# Side-chain edits to a minibinder against KCTD21

The target was potassium channel tetramerization domain containing 21 (KCTD21), from Euteleostomi, and the binder was a helical miniprotein of 87 residues. All structures and outcomes reported here were computed from a structural model and, though plausible, have not been verified by experiment.

Target sequence: MLGAMFSGKMPTKRDSQGHCFIDRDGKVFRYILNFLRTSHLDLPEDFQEMGLLRREADFYQIQPLIEALLEKEVELSKAEKNAMLNITLDQRTQTVHFTVREAPQIYSLSSSNMEVFSAHIFSTSSLFLKLLGSKLYYCFNGNLASISTYLEDPYHVTLDWVASVEGLPEEEYTRQNLKRLWVLPTKKQINSFQVFMEEVLKIAMSDGFCVDATHPHTTDFMNNKIIRLIRYR

Starting binder: MSAEERREIARKALALAEEAARFLREEGGLSPEDREELAFFIEDVRRRARILASGRGDPEFAKEKLVLSAMKLSGILDFLRREAARR

The predicted pose of the binder on its target:
Amino acid sequence: MLGAMFSGKMPTKRDSQGHCFIDRDGKVFRYILNFLRTSHLDLPEDFQEMGLLRREADFYQIQPLIEALLEKEVELSKAEKNAMLNITLDQRTQTVHFTVREAPQIYSLSSSNMEVFSAHIFSTSSLFLKLLGSKLYYCFNGNLASISTYLEDPYHVTLDWVASVEGLPEEEYTRQNLKRLWVLPTKKQINSFQVFMEEVLKIAMSDGFCVDATHPHTTDFMNNKIIRLIRYR
Amino acid sequence: MSAEERREIARKALALAEEAARFLREEGGLSPEDREELAFFIEDVRRRARILASGRGDPEFAKEKLVLSAMKLSGILDFLRREAARR
């Protein structure tokens, strides 16, 4: 509860029944109360009253809330900045070897072609990388893990995965350390270059990126192909 | 990978880092955040280029890390140049 209010330092009014009340706009007060209860600033995604909430936090002199609002405003400012996004994707075919149990104590050796993917995604927007982490997941050993657990820095992720192989037993993916990539919540597996680009471009466009009309494709200094997107605000 | 190949890749990466450093010195319109970010990636490229050129460790791993760092620097440099030209 607001300490100044109970210390008698803040002016209060009384209604006709003698109850104390604060003569302020209550529109954002529930967010203040929730912050005081939980120590977390939880705002709707499209919250439109940041200015009012900041003014009410200043009025009540709630320093932890003022600091949390400052951090949130910095975060939102970064989300509104111009940004760039570079994507590379390499695809190769590799032979996978495995054993198949035909009967008790009878095994056969088999092989199949496996598509292997390596992608690098770089953006000047660290919030975009957080958005990717909310959508892209590795499936490994029966579990899903966000790609965020594989970030080496806030601006880049390297993704390595394989397409599902017809006839390859599920236990072989775990045994051979083979990761597969999914998009959530749609539960769509990424098994091709085209699906990867479609899903990543959908995510990027939802964050305001467009294909760079001036230089839609380029190369790095090692001549690897780069697909570029730009976000102007 | 031969020592000659390592030195050539490192030389290209260091040239990129120097190009970016020149831009950082000459461009007066960069925000403090953009300056700090560009400086970070310049130094990361320089560090990794020297590791590759030294021949210490696994040269393929060192090359992979350098290429990635240079790709980040190149992208940021190109983006900041476009931002500067729009001003």

The site combined target strands bearing Met84, Asn86, Phe122 and Arg228 with loops bearing Asp153, Asp212 and Phe221. The binder's third helix made most of the contacts, while its first helix rested on target Phe221 and Met222. Each round was compared with the best design so far, called the reference.

## The third helix and the strand surface

In round 1, K72V+R82E gave a predicted loss. Binder Lys72 had formed a salt bridge with target Asp153, and binder Arg82 another with Asp212. The variant could not be placed with confidence. Removing positive charges that faced acidic residues was a likely cause, although the two edits were not separated.

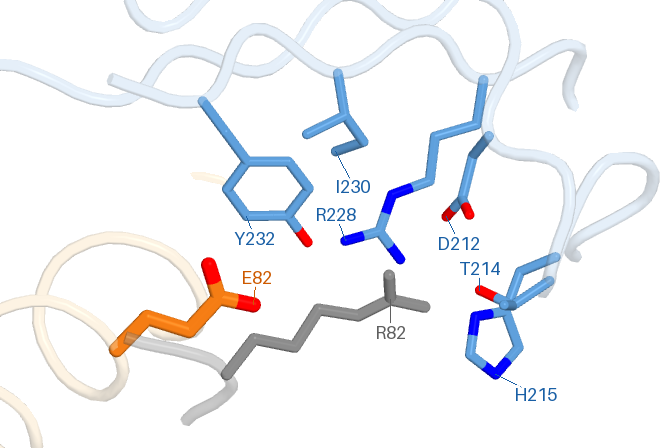
R82E near target Asp212, His215 and Tyr232, with the old side chain in gray, the new one in orange and target residues in blue. Only one of the repeated predictions is pictured each time, with dashes for its possible hydrogen bonds; the text follows the consensus of the predictions, so the two can differ.

Round 2 introduced M71E+G75V, and predicted affinity increased. Binder Gly75 had only grazed the target, whereas valine packed on Met84, Asn86 and Phe122, probably filling space that glycine left empty. Binder Glu71 gave up the methionine's contact with target Ile226 and sat near the like charge of Asp220. The valine was the more plausible contributor, but neither edit was tested alone. Both entered the reference.

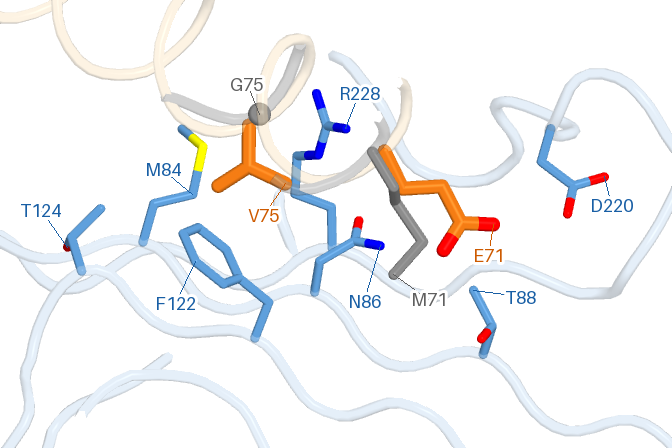
M71E+G75V with target Met84, Asn86, Phe122 and Asp220.

With F79L, round 3 produced a design expected to be a stronger binder. Leucine touched the same target residues as phenylalanine: Asn82, Ala83, Met84 and Thr124. The smaller aliphatic side chain may have let the helix settle better, as binder Glu33 and Asp34 gained salt bridges with target Lys81 and binder Lys12 a hydrogen bond to the Phe221 backbone. The edit was kept.

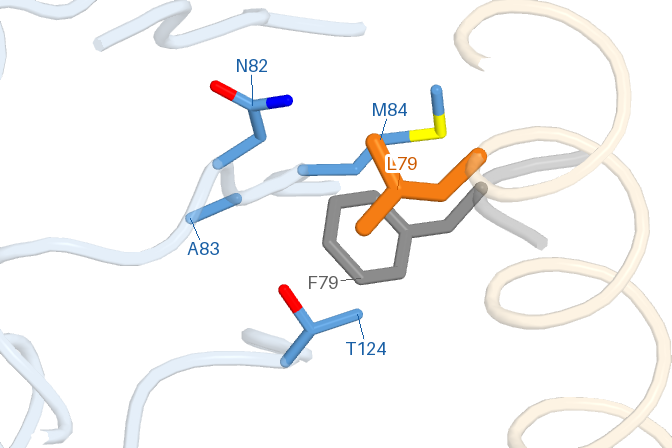
F79L with target Asn82, Ala83, Met84 and Thr124.

Round 4, E27D+D78S, brought a large predicted loss. Binder position 27 lay in a loop and had no lasting target contact before or after. At position 78, serine still packed on target Met84 but replaced the salt bridge to Arg228 with a hydrogen bond. Leaving that arginine without an acidic partner may have been costly, though an indirect effect of the loop edit could not be excluded.

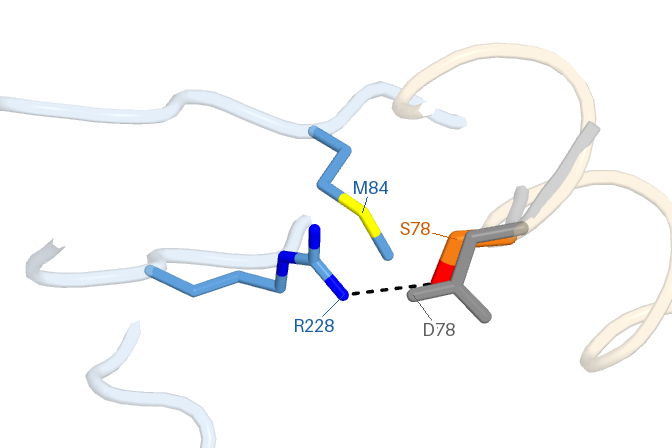
D78S with target Met84 and Arg228.

Predicted affinity fell sharply with L16R+I76E+L79K in round 5. Binder Leu16 and Ile76 had only brushed target Phe221 and Thr124, respectively, while Leu79 had been well packed. No reliable pose emerged. Replacing these hydrophobic residues with charged ones could have disturbed the interface or the binder's own fold.

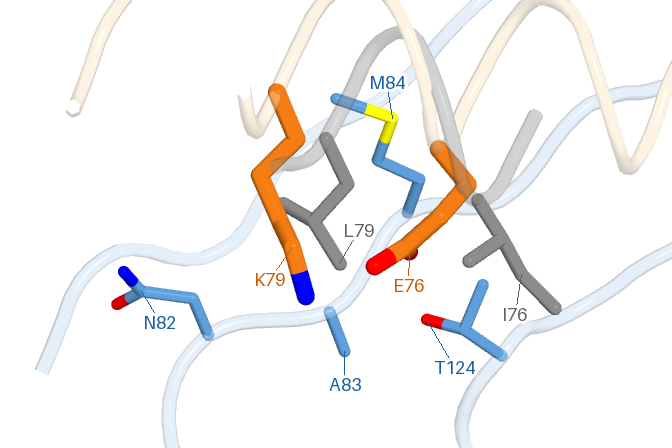
I76E+L79K with target Asn82, Ala83, Met84 and Thr124.

## Around target Arg228 and Tyr232

Round 6 combined S74D+D78S+R81Q for a predicted gain. Binder Ser74 had made no steady contact, but aspartate formed a salt bridge with target Arg228 and a hydrogen bond with Asn86. Binder Ser78 also hydrogen-bonded to Arg228, and position 81 remained out of contact. Unlike in round 4, the arginine kept an acidic partner, which may explain why D78S was tolerated here. Binder Glu37 and Phe41 also gained contacts with target Tyr155. All three edits were carried forward.

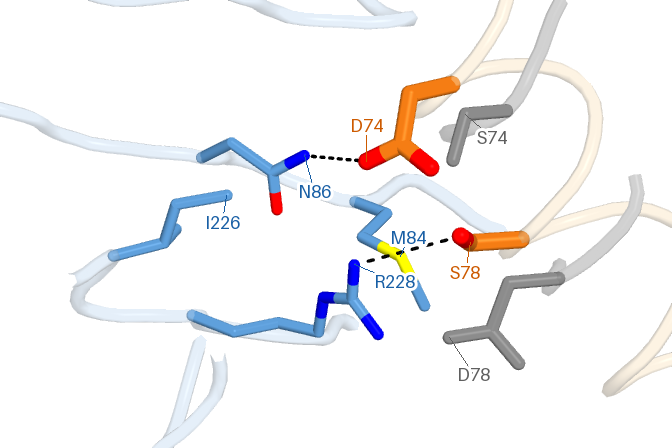
S74D+D78S with target Met84, Asn86 and Arg228.

R86K, in round 7, left predicted affinity essentially unchanged. Lysine packed on target Tyr232 as arginine had, suggesting that either long basic side chain served, although binder Arg82 lost its own contact with that tyrosine. The reference retained Arg86.

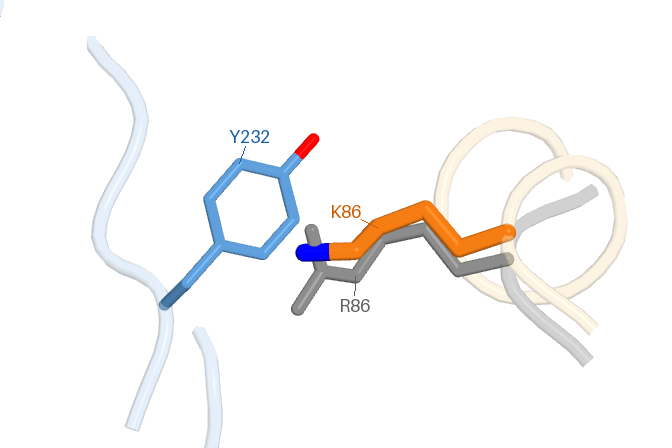
R86K with target Tyr232.

## From target Phe122 to Asn82

The round 8 variant, E71S+K72M+I76S, was expected to be a much weaker binder. Binder Glu71 had packed on target Phe122, Asp220 and Phe221, whereas serine scarcely reached the latter two. Met72 still touched Phe122 but could not keep the salt bridge to Asp153, and Ser76 lost the isoleucine's packing on Tyr155. The pose shifted, and binder Glu37 and Phe41 also left Tyr155. Lost packing and charge pairing probably outweighed any relief of repulsion near Asp220.

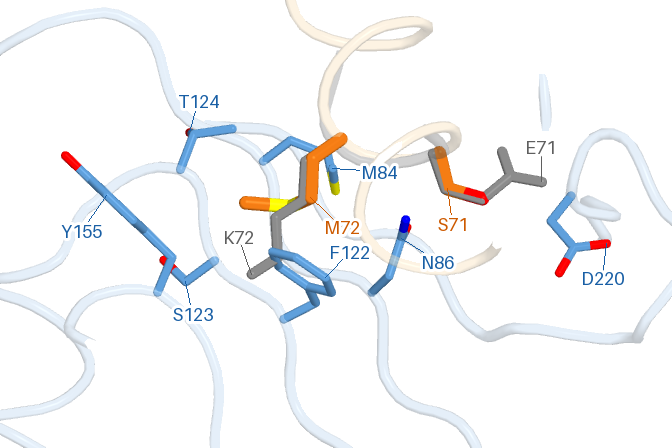
E71S+K72M with target Phe122, Tyr155 and Asp220, with the old binder laid onto the new pose.

A large predicted loss followed L79H in round 9. Histidine touched the same target residues as leucine, while binder Arg82 lost its packing on target Ile230. The contacts alone explained little, but a polar ring probably suited the surface around Ala83 and Met84 poorly.

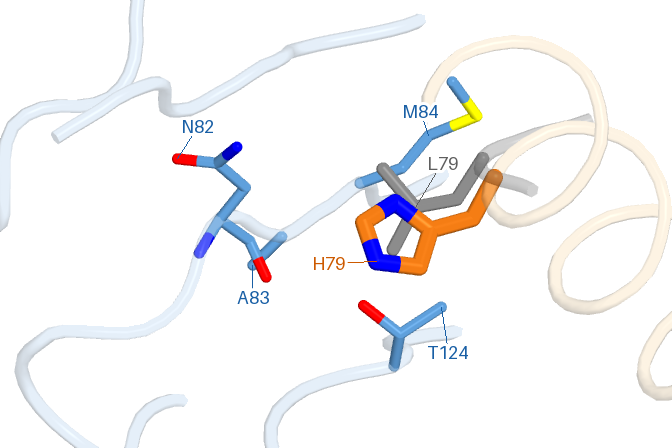
L79H with target Asn82, Ala83, Met84 and Thr124.

In round 10, S78R+E83W lowered predicted affinity greatly. Binder Ser78 had hydrogen-bonded to target Arg228, and binder Glu83 to Asn82. The model found no convincing placement for the variant. An arginine facing Arg228 could have been repelled, and tryptophan may have been too bulky beside Asn82.

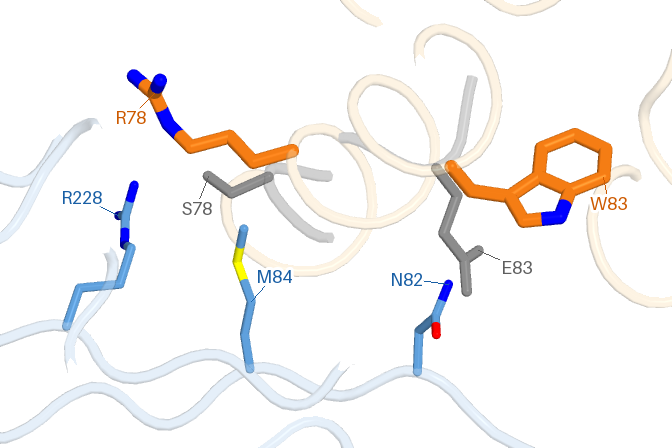
S78R+E83W with target Asn82, Met84 and Arg228.

## The first and second helices

Round 11 tested L16I+D34H, which gave a large predicted loss. In the reference, binder Leu16 only skimmed target Phe221, and Asp34 no longer had a steady contact. The variant had no dependable pose, and these sparse contacts did not explain the result.

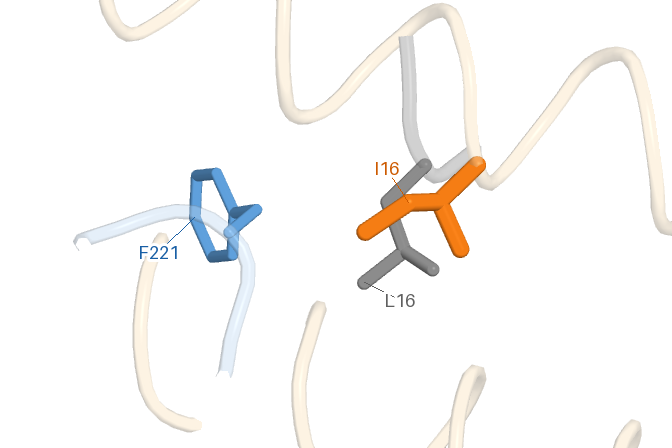
L16I with target Phe221.

## Polar contacts along the site

D74L+L79N was expected to bind far more weakly in round 12. Leucine could not reproduce the bonds from binder Asp74 to target Asn86 and Arg228, and asparagine put a polar group where Leu79 had packed on Ala83 and Met84. The pose was uncertain, and either mismatch could have contributed.

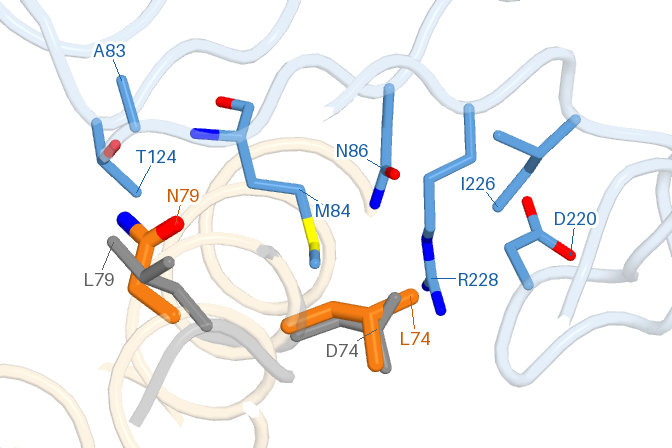
D74L+L79N with target Met84, Asn86 and Arg228, with the variant laid onto the earlier design's pose.

For E37L+E71H+K72R in round 13, predicted affinity decreased steeply. Binder Glu37 had hydrogen-bonded to target Tyr155, while Glu71 and Lys72 had packed on Phe122. The binder moved to another surface, where Leu37 met target Arg37, His71 touched Met5 and the backbone of Tyr60 and Gln61, and Arg72 packed on Leu36. The move suggested a poorer fit at the original site, without showing which edit was responsible.

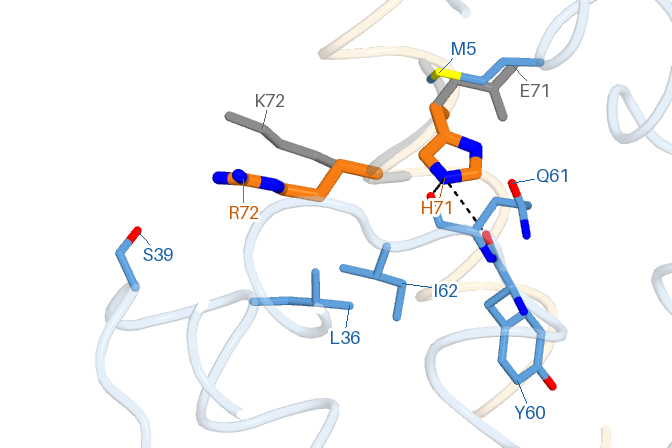
E71H+K72R with target Met5, Leu36, Tyr60 and Gln61, with the old binder laid onto the new pose.

Round 14 applied R82E alone and produced a large predicted loss. Binder Arg82 had paired with target Asp212, hydrogen-bonded to His215 and packed on Ile230 and Tyr232. Glutamate kept only the Ile230 packing and placed a negative charge near Asp212. This supported a preference for a long, positive side chain here, consistent with round 1.

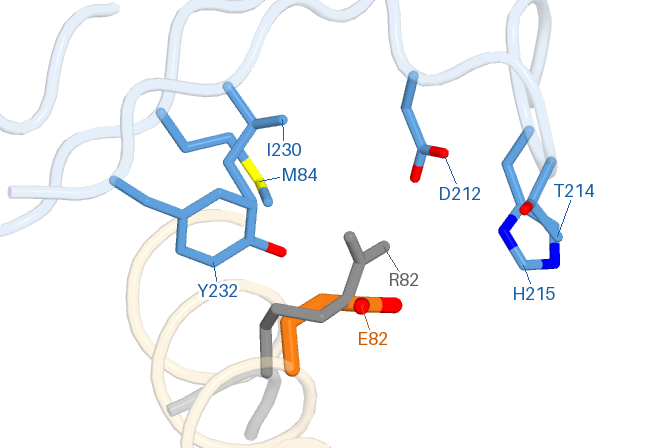
R82E with target Asp212, His215, Ile230 and Tyr232.

The combination E71Q+D74N+L79F, in round 15, was expected to be a weaker binder. Binder Gln71 replaced the like-charge contact with a hydrogen bond to target Asp220, but lost packing on Phe221. Binder Asn74 lost the aspartate's bonds to Asn86 and Arg228, and Phe79 reversed round 3 while touching the same residues as leucine. Any benefit at position 71 was apparently outweighed.

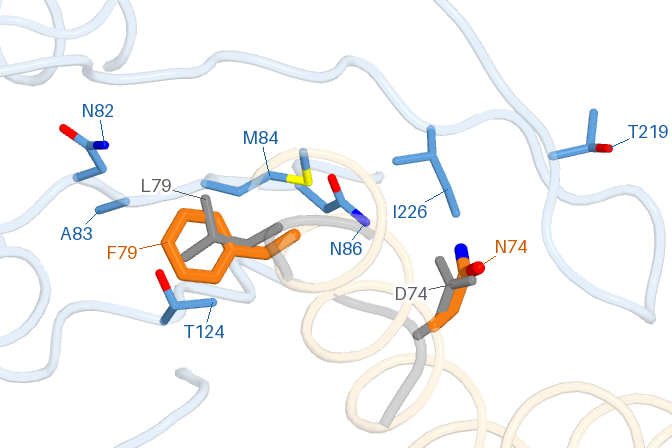
D74N+L79F with target Met84, Asn86, Thr124 and Ile226.

In round 16, D74Q caused a large decrease in predicted affinity. Glutamine abandoned target Asn86 and Arg228, instead packing on Asp220 and hydrogen-bonding to the Phe221 backbone. These contacts evidently did not compensate, pointing to a preference for a short acidic side chain at binder position 74.

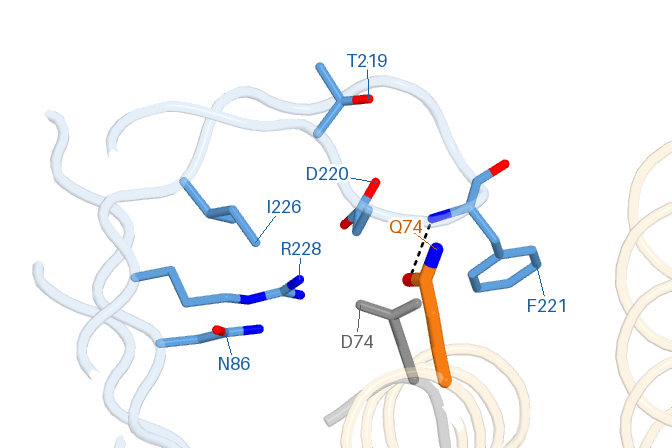
D74Q with target Asn86, Asp220, Phe221 and Arg228.

## The resulting interface

The best design was the reference from round 6, carrying M71E+S74D+G75V+D78S+F79L+R81Q. It had a confidently modelled interface and was expected to be a much stronger binder than the starting design.

Final binder: MSAEERREIARKALALAEEAARFLREEGGLSPEDREELAFFIEDVRRRARILASGRGDPEFAKEKLVLSAEKLDVILSLLQREAARR

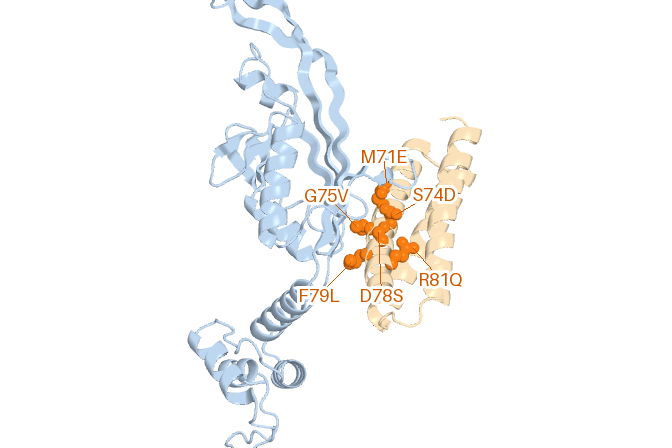
The final complex, with the target in pale blue, the binder in pale orange and side chains that differ from the start as orange spheres.

The predictions favored a third helix with compact hydrophobic side chains between complementary charges. Single edits gave the clearest evidence, supporting aspartate at binder position 74 for target Arg228 and Asn86, leucine at 79 over Ala83 and Met84, and arginine at 82 for Asp212. Position 86 accepted arginine or lysine against Tyr232.

Support came only from combined edits for binder Val75 against target Met84 and Phe122, Lys72 beside Asp153, and Ser78 alongside Asp74. Binder Glu71 was retained despite its proximity to Asp220 and was never shown to be the best choice. The predictions argued against polar residues at binder position 79, an acid at 82, and any change that left target Arg228 without a negative partner.